# Substitutions in a minibinder against a DUF3859 protein

A tyrosine sits in a strand of the target, next to a lysine and a short run of hydrophobic residues. It offers a binder both a flat ring to lean against and a hydroxyl for hydrogen bonding. The target is a DUF3859 domain-containing protein from the PVC group, possibly just one domain of it, and the binder has 94 residues.

Target sequence: MAKKPIVSLKNYGIYSKWNSQSKEIPELIKYTDIIPAELEIEFGYILHIQKAKGSLIKFIIDHPPFTNDSDEIAPPFEGQQYIQSNDYYFFLGDTLWAPLEDKIGKWRLRSYIDKEIIADKTLIIESKSDE

Starting binder: GEEEIYLIVLVEYYDEKTKEWKTAEKLIEFDSVKMLIDFLKNSDDKGLPFLAQLKRRGKIKGKIEFKAKVKGATEEELKEIKKLIEKIIEKIKQ

Computed backbone of the complex, before any changes:
């Protein structure tokens, strides 16, 4: 009968630069839900997904209102990816770019298998603080 | 400002290409002791790409050391961290 995926949120926060040509997930640099607004910072989460080979992950990233190159409010980022094994690590995230001011705020990262939510994490991008 | 909480992972490995013993090091920062403990509870060698890469190369043959720098951890938290680290190292050496 149908197999039930086993999903766990392993960590979230700041990661090393993701290489789309590599099959490896990025390295965790800091486990945090507060991300400083820095150019080229990579943030997101890592899921461990078992018993779901061949299933489709759909994901959406809600972000603060910033404009795209057409001077329109950019829509949420969406995508999908097939699960390649029954013991699978999945990274969902993004990298900050200029200007930083309109990226400050809540970034809600959601992932789904079928129509069932498997991860729902909000990360906060903040102006860098003085300490 | 000096109250960072972090984990340092040190792994001695033998590099077959250079025929030399080398050390690999990774530093991970945390917002709190609680998050460090959560990380350790949820981690294994497959979820740490640095270690997974070394293990796939068949090169982890030496010392593996996890050092936690925690300020403000309770005695109970320190004991838990020690136990979690020992379990992770045991799994890596399999």
């Amino acid at each position: 009968m149908a197999k039930k995926p086993i999903v766990s949120l392993k960590n979230y926060g700041i990661y090393s630069k993701w290489n789309s040509q590599s099959k490896e997930i990025p390295e965790l640099i800091k486990y945090t839900d507060i991300i400083p607004a820095e150019l080229e910072i990579e943030f997101g989460y890592i899921l461990h997904i078992q018993k779901a080979k061949g299933s489709l992950i759909k994901f959406i990233i809600d972000h603060p209102p910033f404009t795209n190159d057409s001077d329109e409010i950019a829509p949420p980022f969406e995508g999908q990816q097939y699960i390649q094994s029954n013991d699978y690590y999945f990274f969902l995230g993004d990298t900050l770019w200029a200007p930083l001011e309109d990226k400050i705020g809540k970034w809600r990262l959601r992932s789904y298998i079928d129509k069932e939510i498997i991860a729902d994490k909000t990360l906060i991008i903040e102006s860098k603080s003085d300490e | 400002g000096e109250e960072e909480i972090y984990l340092i992972v040190l792994v001695e490995y033998y590099d077959e290409k250079t025929k030399e013993w080398k050390t690999a090091e990774k530093l991970i920062e945390f917002d709190s002791v609680k998050m460090l403990i959560d990380f350790l509870k949820n981690s294994d060698d497959k979820g740490l790409p640095f270690l997974a890469q070394l293990k796939r190369r068949g090169k982890i043959k030496g010392k593996i050391e996890f050092k936690a720098k925690v300020k403000g951890a309770t005695e109970e938290e320190l004991k838990e961290i020690k136990k979690l680290i020992e379990k992770i190292i045991e799994k890596i050496k399999q």

Every verdict on binding comes from a calculation, and the structures too are computed rather than measured.

The tyrosine is target Y31. In the starting model, the binder's second strand pairs with the target backbone at I29 and Y31, while its first helix covers the ring. The following loop and second helix reach target Y89 and the loop holding E24, I25 and E27. Each design makes substitutions in the current lead, the best binder so far, and is compared with it.

## Design 1: F30V/N42S

F30V/N42S gives a much poorer predicted binder. In the starting design, binder F30 rests against target Y31, and N42, in the first helix, lies against target K10 with a hydrogen bond involving the backbone. With both side chains shortened, the model cannot place the binder reliably. Lost packing is a plausible cause, at either position or both.

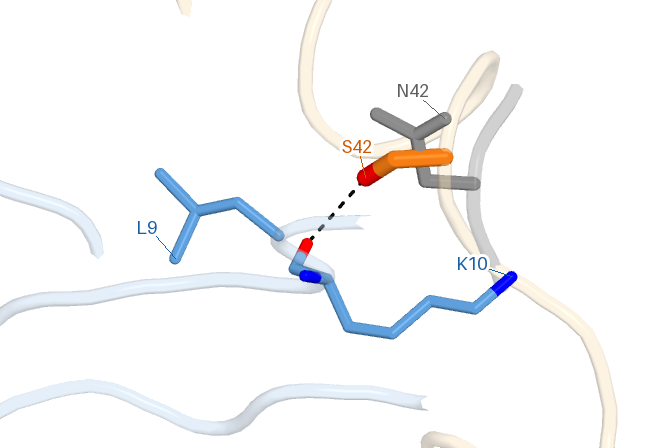
N42S near target L9 and K10, with the old side chain in gray, the new one in orange and target residues in blue. These views use one predicted model apiece and draw its polar contacts as dashes; the description keeps to bonds found in a majority of the models.

## Design 2: F39Q/F50L

The calculation finds F39Q/F50L highly damaging. Binder F39, in the first helix, contacts target L28 and Y31, while F50, in the second, lies against target E27 and shares a backbone hydrogen bond with it. The variant has no dependable pose. Polar glutamine seems ill suited to the hydrophobic surface at L28, but two rings disappear together and their effects cannot be separated.

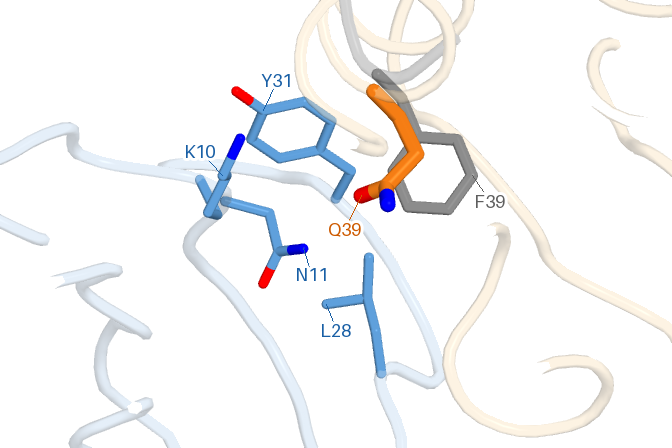
F39Q with target K10, N11, L28 and Y31, the variant superimposed on the earlier pose.

## Design 3: K26E

K26E is disfavored by the calculation. Binder K26, in the second strand, only grazes target E27, yet with glutamate in its place the binding mode becomes uncertain. The likely explanation is repulsion between neighboring acids. Charges act over a distance, so even a marginal contact can restrict what a position accepts.

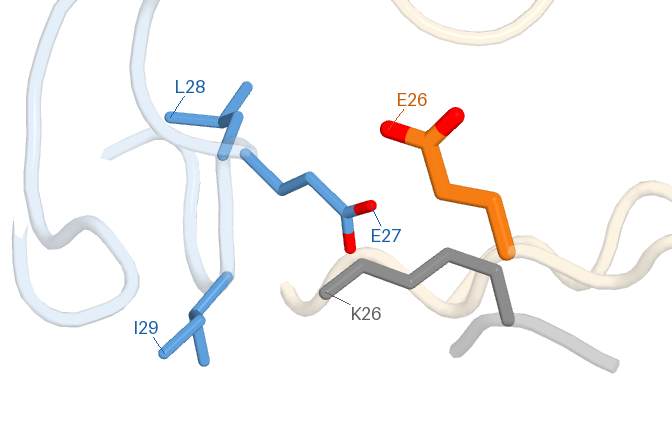
K26E beside target E27, L28 and I29.

## Design 4: K26M/E29A

K26M/E29A is predicted to be tolerated, with no real gain. Binder M26 brushes target E27 as lysine did, which suggests that a positive charge is optional here. A29 keeps the main-chain hydrogen bonds to target I29 and Y31 and still touches K30. Strand pairing uses backbone atoms, so it can survive the loss of most of a side chain.

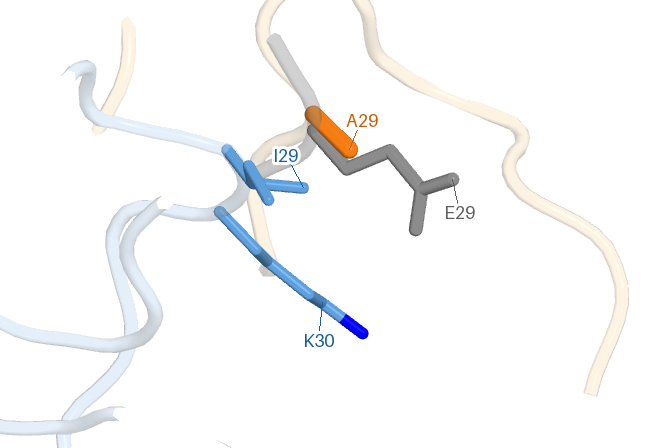
E29A beside target I29 and K30.

## Design 5: D31N/K46E

With D31N/K46E, predicted binding is essentially unchanged. Binder D31, in a loop, forms a salt bridge with target K30 and a hydrogen bond to T32, but sits near the like charge of D33. Asparagine hydrogen-bonds to K30 and T32 without that repulsion.

Binder K46 has a salt bridge to target D87 and rests on Y89. E46 instead puts a like charge near D87, touches H48 and makes a backbone hydrogen bond with Y89. Elsewhere, binder K26 gains a salt bridge to target E27, while D44, P49 and F50 lose contacts. These gains and losses may cancel, and the starting design remains the lead.

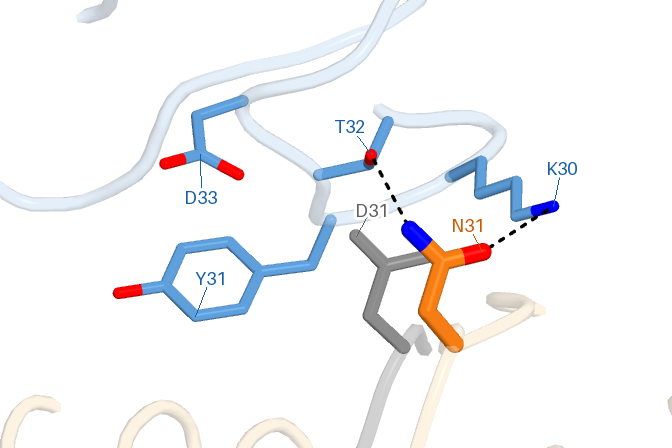
D31N among target K30, Y31, T32 and D33.

## Design 6: G47S

G47S makes a better predicted binder. This binder loop position only skims target I25 and Y89, whether it holds glycine or serine, so the contacts do not explain the gain. Serine allows fewer backbone conformations and might steady the loop. G47S is carried forward in the current lead.

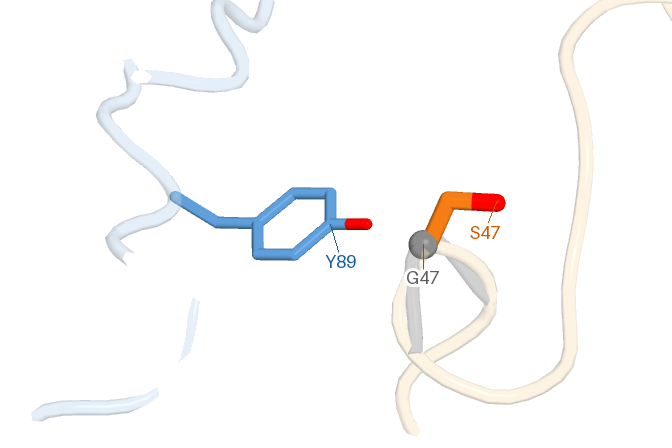
G47S near target Y89.

## Design 7: E29K/D38M

The calculation rates E29K/D38M about level with the current lead. The pose, however, is different. Binder E29 pairs with the target strand, and D38, in the first helix, hydrogen-bonds to target Y31. In the variant, K29 lies against target E24 and makes a backbone hydrogen bond with Q84, while M38 meets Y82. This says little about whether the original interface accepts either substitution, and neither is kept.

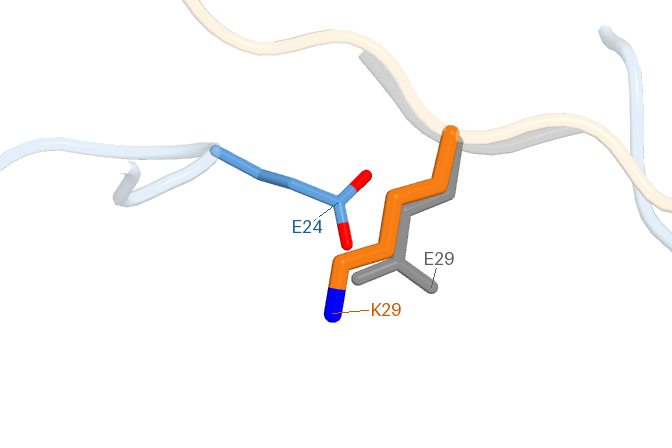
E29K near target E24, the old binder superimposed on the new pose.

## Design 8: E29Q/F39M

E29Q/F39M is strongly disfavored in the prediction. No trustworthy pose emerges, so neither the strand pairing at binder position 29 nor the contact of position 39 with target L28 and Y31 can be traced. Since position 29 accepts alanine in design 4, suspicion falls on F39M. Methionine is hydrophobic but flexible, and may be a poor stand-in for a rigid ring.

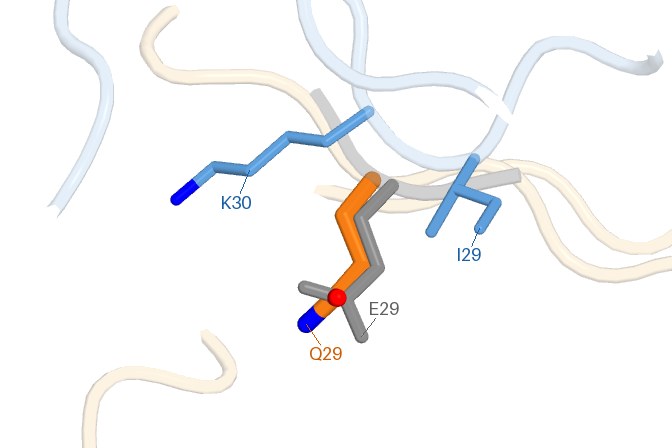
E29Q beside target I29 and K30.

## Design 9: I28Q/D31T

For I28Q/D31T, the predicted damage is severe. Binder I28 normally sits against target L28, and D31 engages target K30 and T32, but this variant cannot be positioned with confidence. Glutamine makes a hydrophobic strand position polar, while threonine removes a charge and adds branching in the loop. Design 5 suggests that the charge alone is dispensable, leaving lost packing or altered loop shape as candidates.

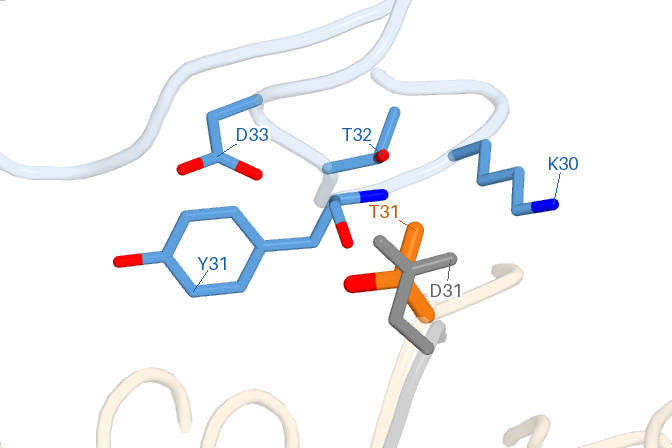
D31T with target K30, Y31, T32 and D33, the variant superimposed on the earlier pose.

## Design 10: I28M/E29D

I28M/E29D yields a poorer predicted binder. D29 preserves the backbone pairing and the contact with target K30, but M28 only brushes target L28 and I29, where isoleucine sits firmly against L28. That looser fit may be responsible. Aspartate also has a low preference for strands, so either substitution could contribute.

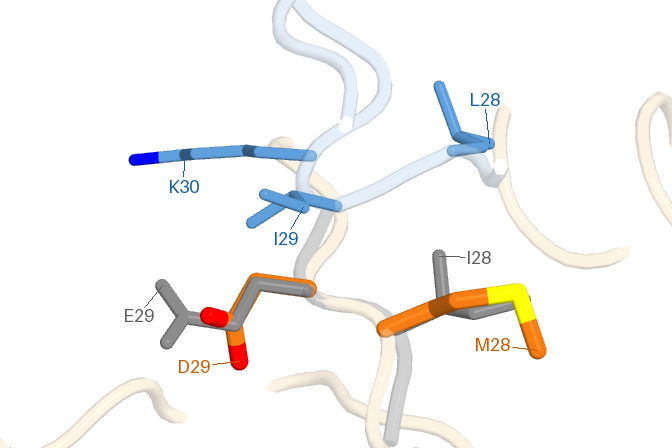
I28M and E29D opposite target L28, I29 and K30.

## Design 11: D38E/K61E

D38E/K61E is predicted to be advantageous. Binder E38 hydrogen-bonds to target Y31 and lies against it, just as aspartate does, and loop position 61 has no consistent target contact before or after. Binder N42 gains packing against target K10. Glutamate generally suits a helix better than aspartate, but the contacts single out neither substitution. Both join G47S in the current lead.

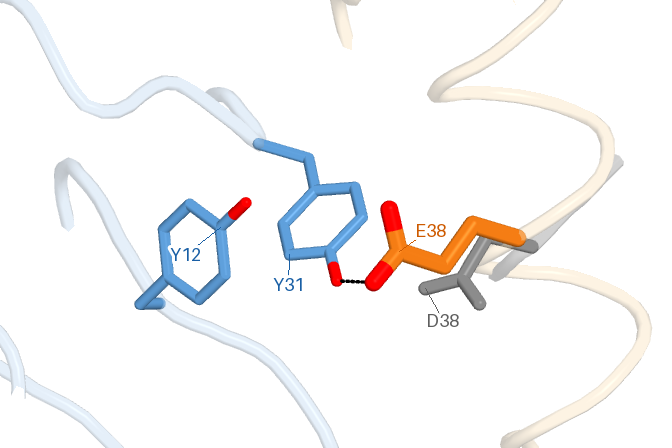
D38E near target Y12 and Y31.

## Design 12: E29Y/E38L

E29Y/E38L is a far poorer predicted binder. Y29 retains the strand pairing and the contact with target K30. L38 still touches target Y31 but cannot hydrogen-bond to it, and binder K26 loses its packing against target E27. The missing hydrogen bond may matter, as may the bulk of Y29 or the removal of two acids from a surface facing target lysines.

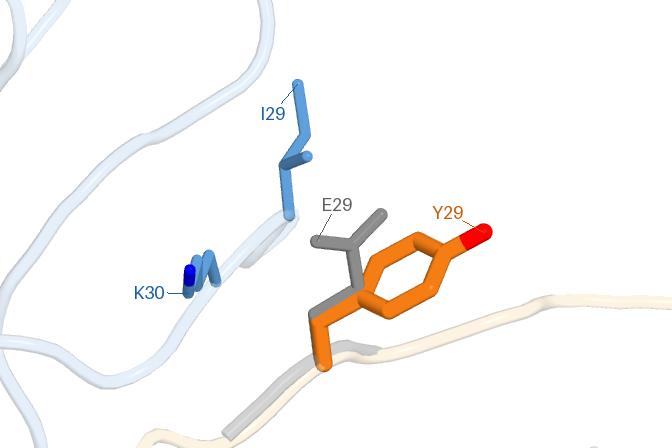
E29Y beside target I29 and K30.

## Design 13: E29L/F39P

The calculation weighs heavily against E29L/F39P. The binder, previously held by strand pairing at position 29 and by F39 against target L28 and Y31, has no convincing placement. Proline removes the ring and, lacking a backbone NH, probably disrupts the first helix. All three replacements of F39 so far fare badly, though each comes with a second substitution.

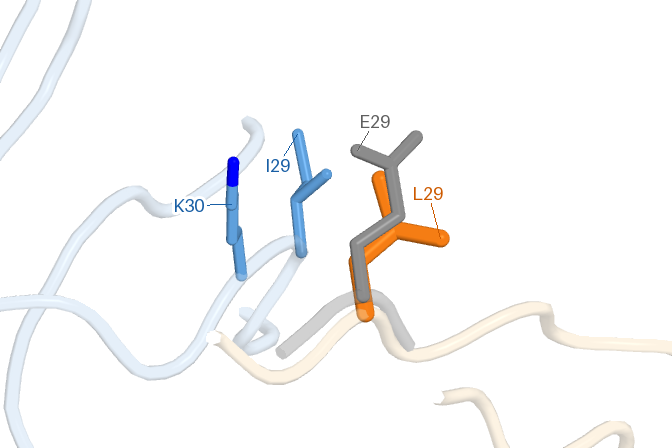
E29L beside target I29 and K30.

## Design 14: N42I/F50L

N42I/F50L is predicted to be very damaging. Binder I42 keeps both the backbone hydrogen bond and the packing with target K10. L50 loses phenylalanine's close contact and backbone hydrogen bond with target E27, and binder K26 gains a salt bridge to that glutamate. F50L also appears in design 2, which makes it a suspect, but burying isoleucine in place of a polar amide could be costly too.

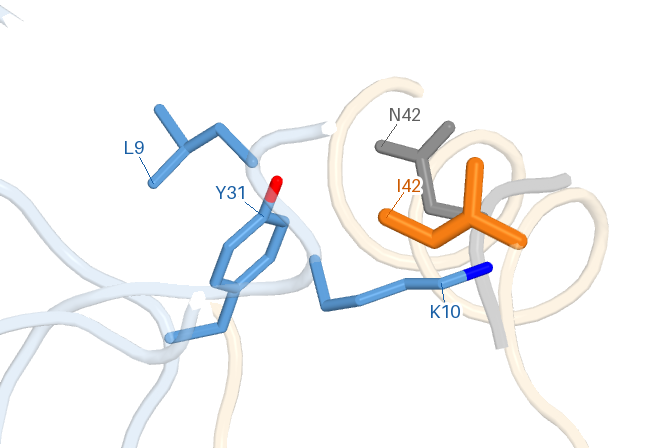
N42I near target L9, K10 and Y31.

## Design 15: K46G/K93R

K46G/K93R is favored by the calculation. Binder K46 gives up its salt bridge with target D87 and its packing against Y89, and glycine only lightly touches I25 and Y89. Binder D44 now rests on Y89, while K26 loses packing against target E27. Position 93, in the third helix, makes no lasting contact either way.

Glycine may let the loop settle differently, although its effect is not isolated. As in design 5, the salt bridge to D87 looks expendable. Both substitutions enter the current lead.

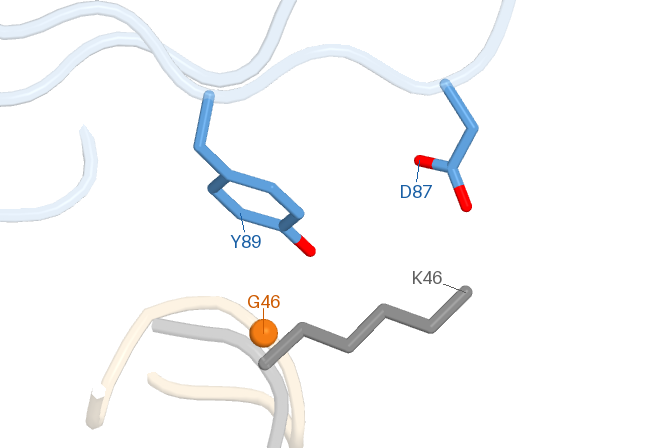
K46G near target D87 and Y89.

## Design 16: K26D/P49D

The prediction for K26D/P49D is much poorer binding. Binder D26 places an acid next to target E27, echoing design 3. P49, in the second helix, contacts target I25 and E27, whereas D49 hydrogen-bonds to N11 and lies against I46 and Y89, an awkward setting for a charge. Binder E38 also loses its hydrogen bond to target Y31, and D44 and S47 lose packing against Y89 and K10, respectively. Both new acids may be at fault.

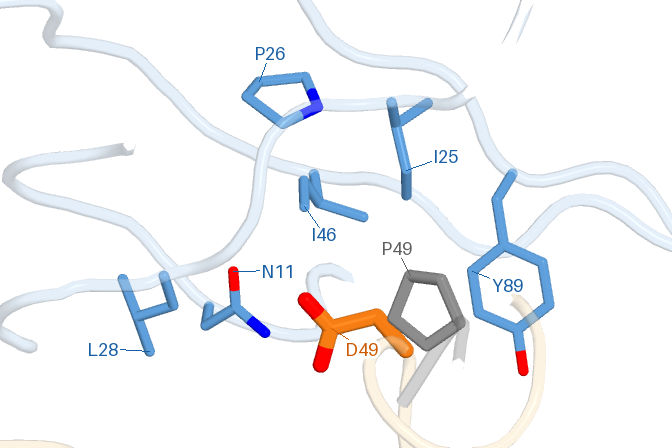
P49D with target N11, I25, P26, L28, I46 and Y89, the old binder superimposed on the new pose.

## Design 17: V9I/F50Y

V9I/F50Y produces a better predicted binder. Position 9, in the binder's first strand, has no regular target contact, and Y50 only grazes target E27, giving up the closer contact of F50. The gains lie elsewhere. Binder K26 forms a salt bridge with target E27 and a hydrogen bond to the L28 backbone, and E38 reaches target Y12. Binder D44 loses its interactions with target K10 and Y89.

Leucine at position 50 also loosens the E27 contact, so that loosening alone cannot explain either outcome. The ring may instead support the binder's own packing, as may I9. Both substitutions are carried forward.

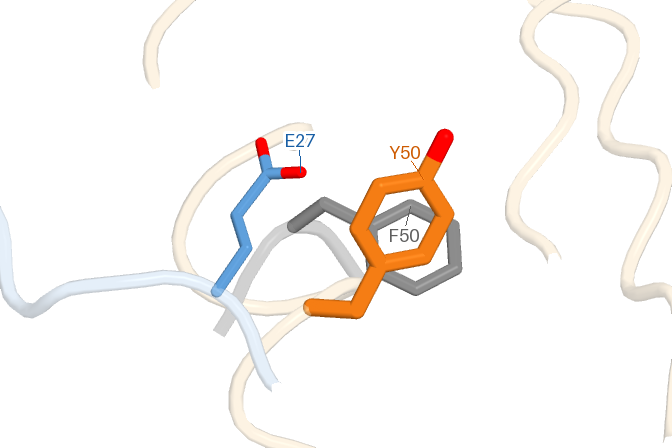
F50Y near target E27, the old binder superimposed on the new pose.

## Design 18: E38D

E38D is predicted to be neutral. The shorter binder side chain keeps its hydrogen bond and packing with target Y31 but no longer reaches Y12, while binder R57 gains a salt bridge to target E24. Either acid serves in this background, which cautions against crediting D38E alone for design 11. The current lead keeps E38.

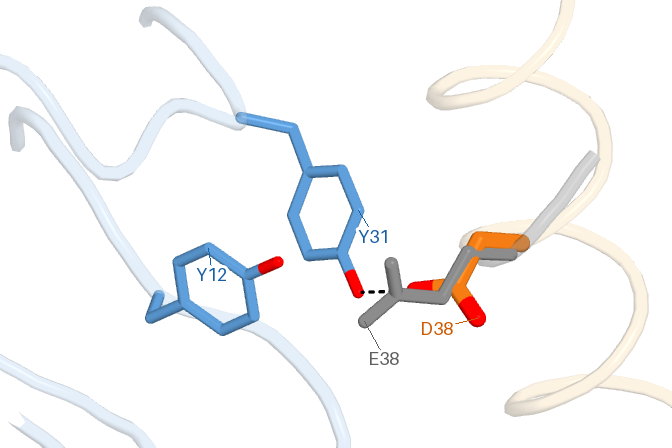
E38D near target Y12 and Y31.

## The final binder

Design 17 is the best overall, carrying V9I/D38E/K46G/G47S/F50Y/K61E/K93R. It is a far better predicted binder than the starting design, and its interface is modelled with confidence.

Final sequence: GEEEIYLIILVEYYDEKTKEWKTAEKLIEFDSVKMLIEFLKNSDDGSLPYLAQLKRRGKIEGKIEFKAKVKGATEEELKEIKKLIEKIIEKIRQ

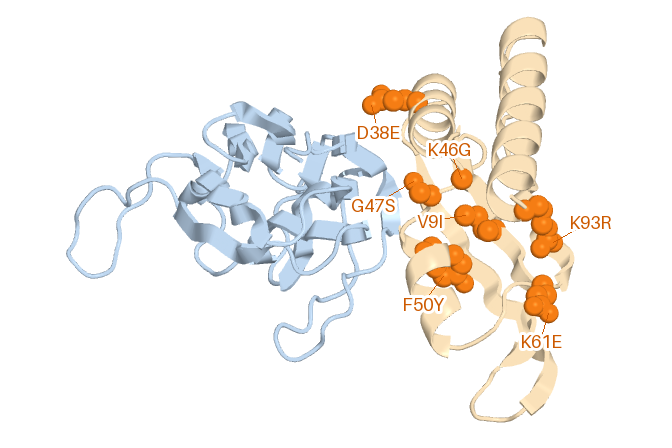
The final complex, with the target in pale blue, the binder in pale orange and side chains that differ from the start as orange spheres.

## What the predictions favor at this site

The predictions favor a binder that pairs with the target strand at I29 and Y31 and surrounds the Y31 ring. Binder position 29 supplies the backbone hydrogen bonds and can be as small as alanine. Hydrophobic F30, M35 and F39 contact the tyrosine, while I28 and F39 cover target L28. An acid of either length at position 38, together with N42, hydrogen-bonds to Y31, and aspartate or asparagine at 31 suits target K30 and T32.

Beside target E27, binder position 26 takes lysine or neutral methionine. The favored loop has G46 and S47. In the final model, S47 hydrogen-bonds to target K10 and H48, and D45 forms a salt bridge with K10. In the second helix, P49 now lies against target K10, I46 and Y89, A52 meets Y89, and Q53 engages I25. Position 50 does best with an aromatic side chain.

The clearest thing to avoid is an acid at binder position 26. Designs that replace I28, F30, F39, N42 or P49, or put leucine at 50, are also disfavored, although that evidence comes entirely from paired substitutions.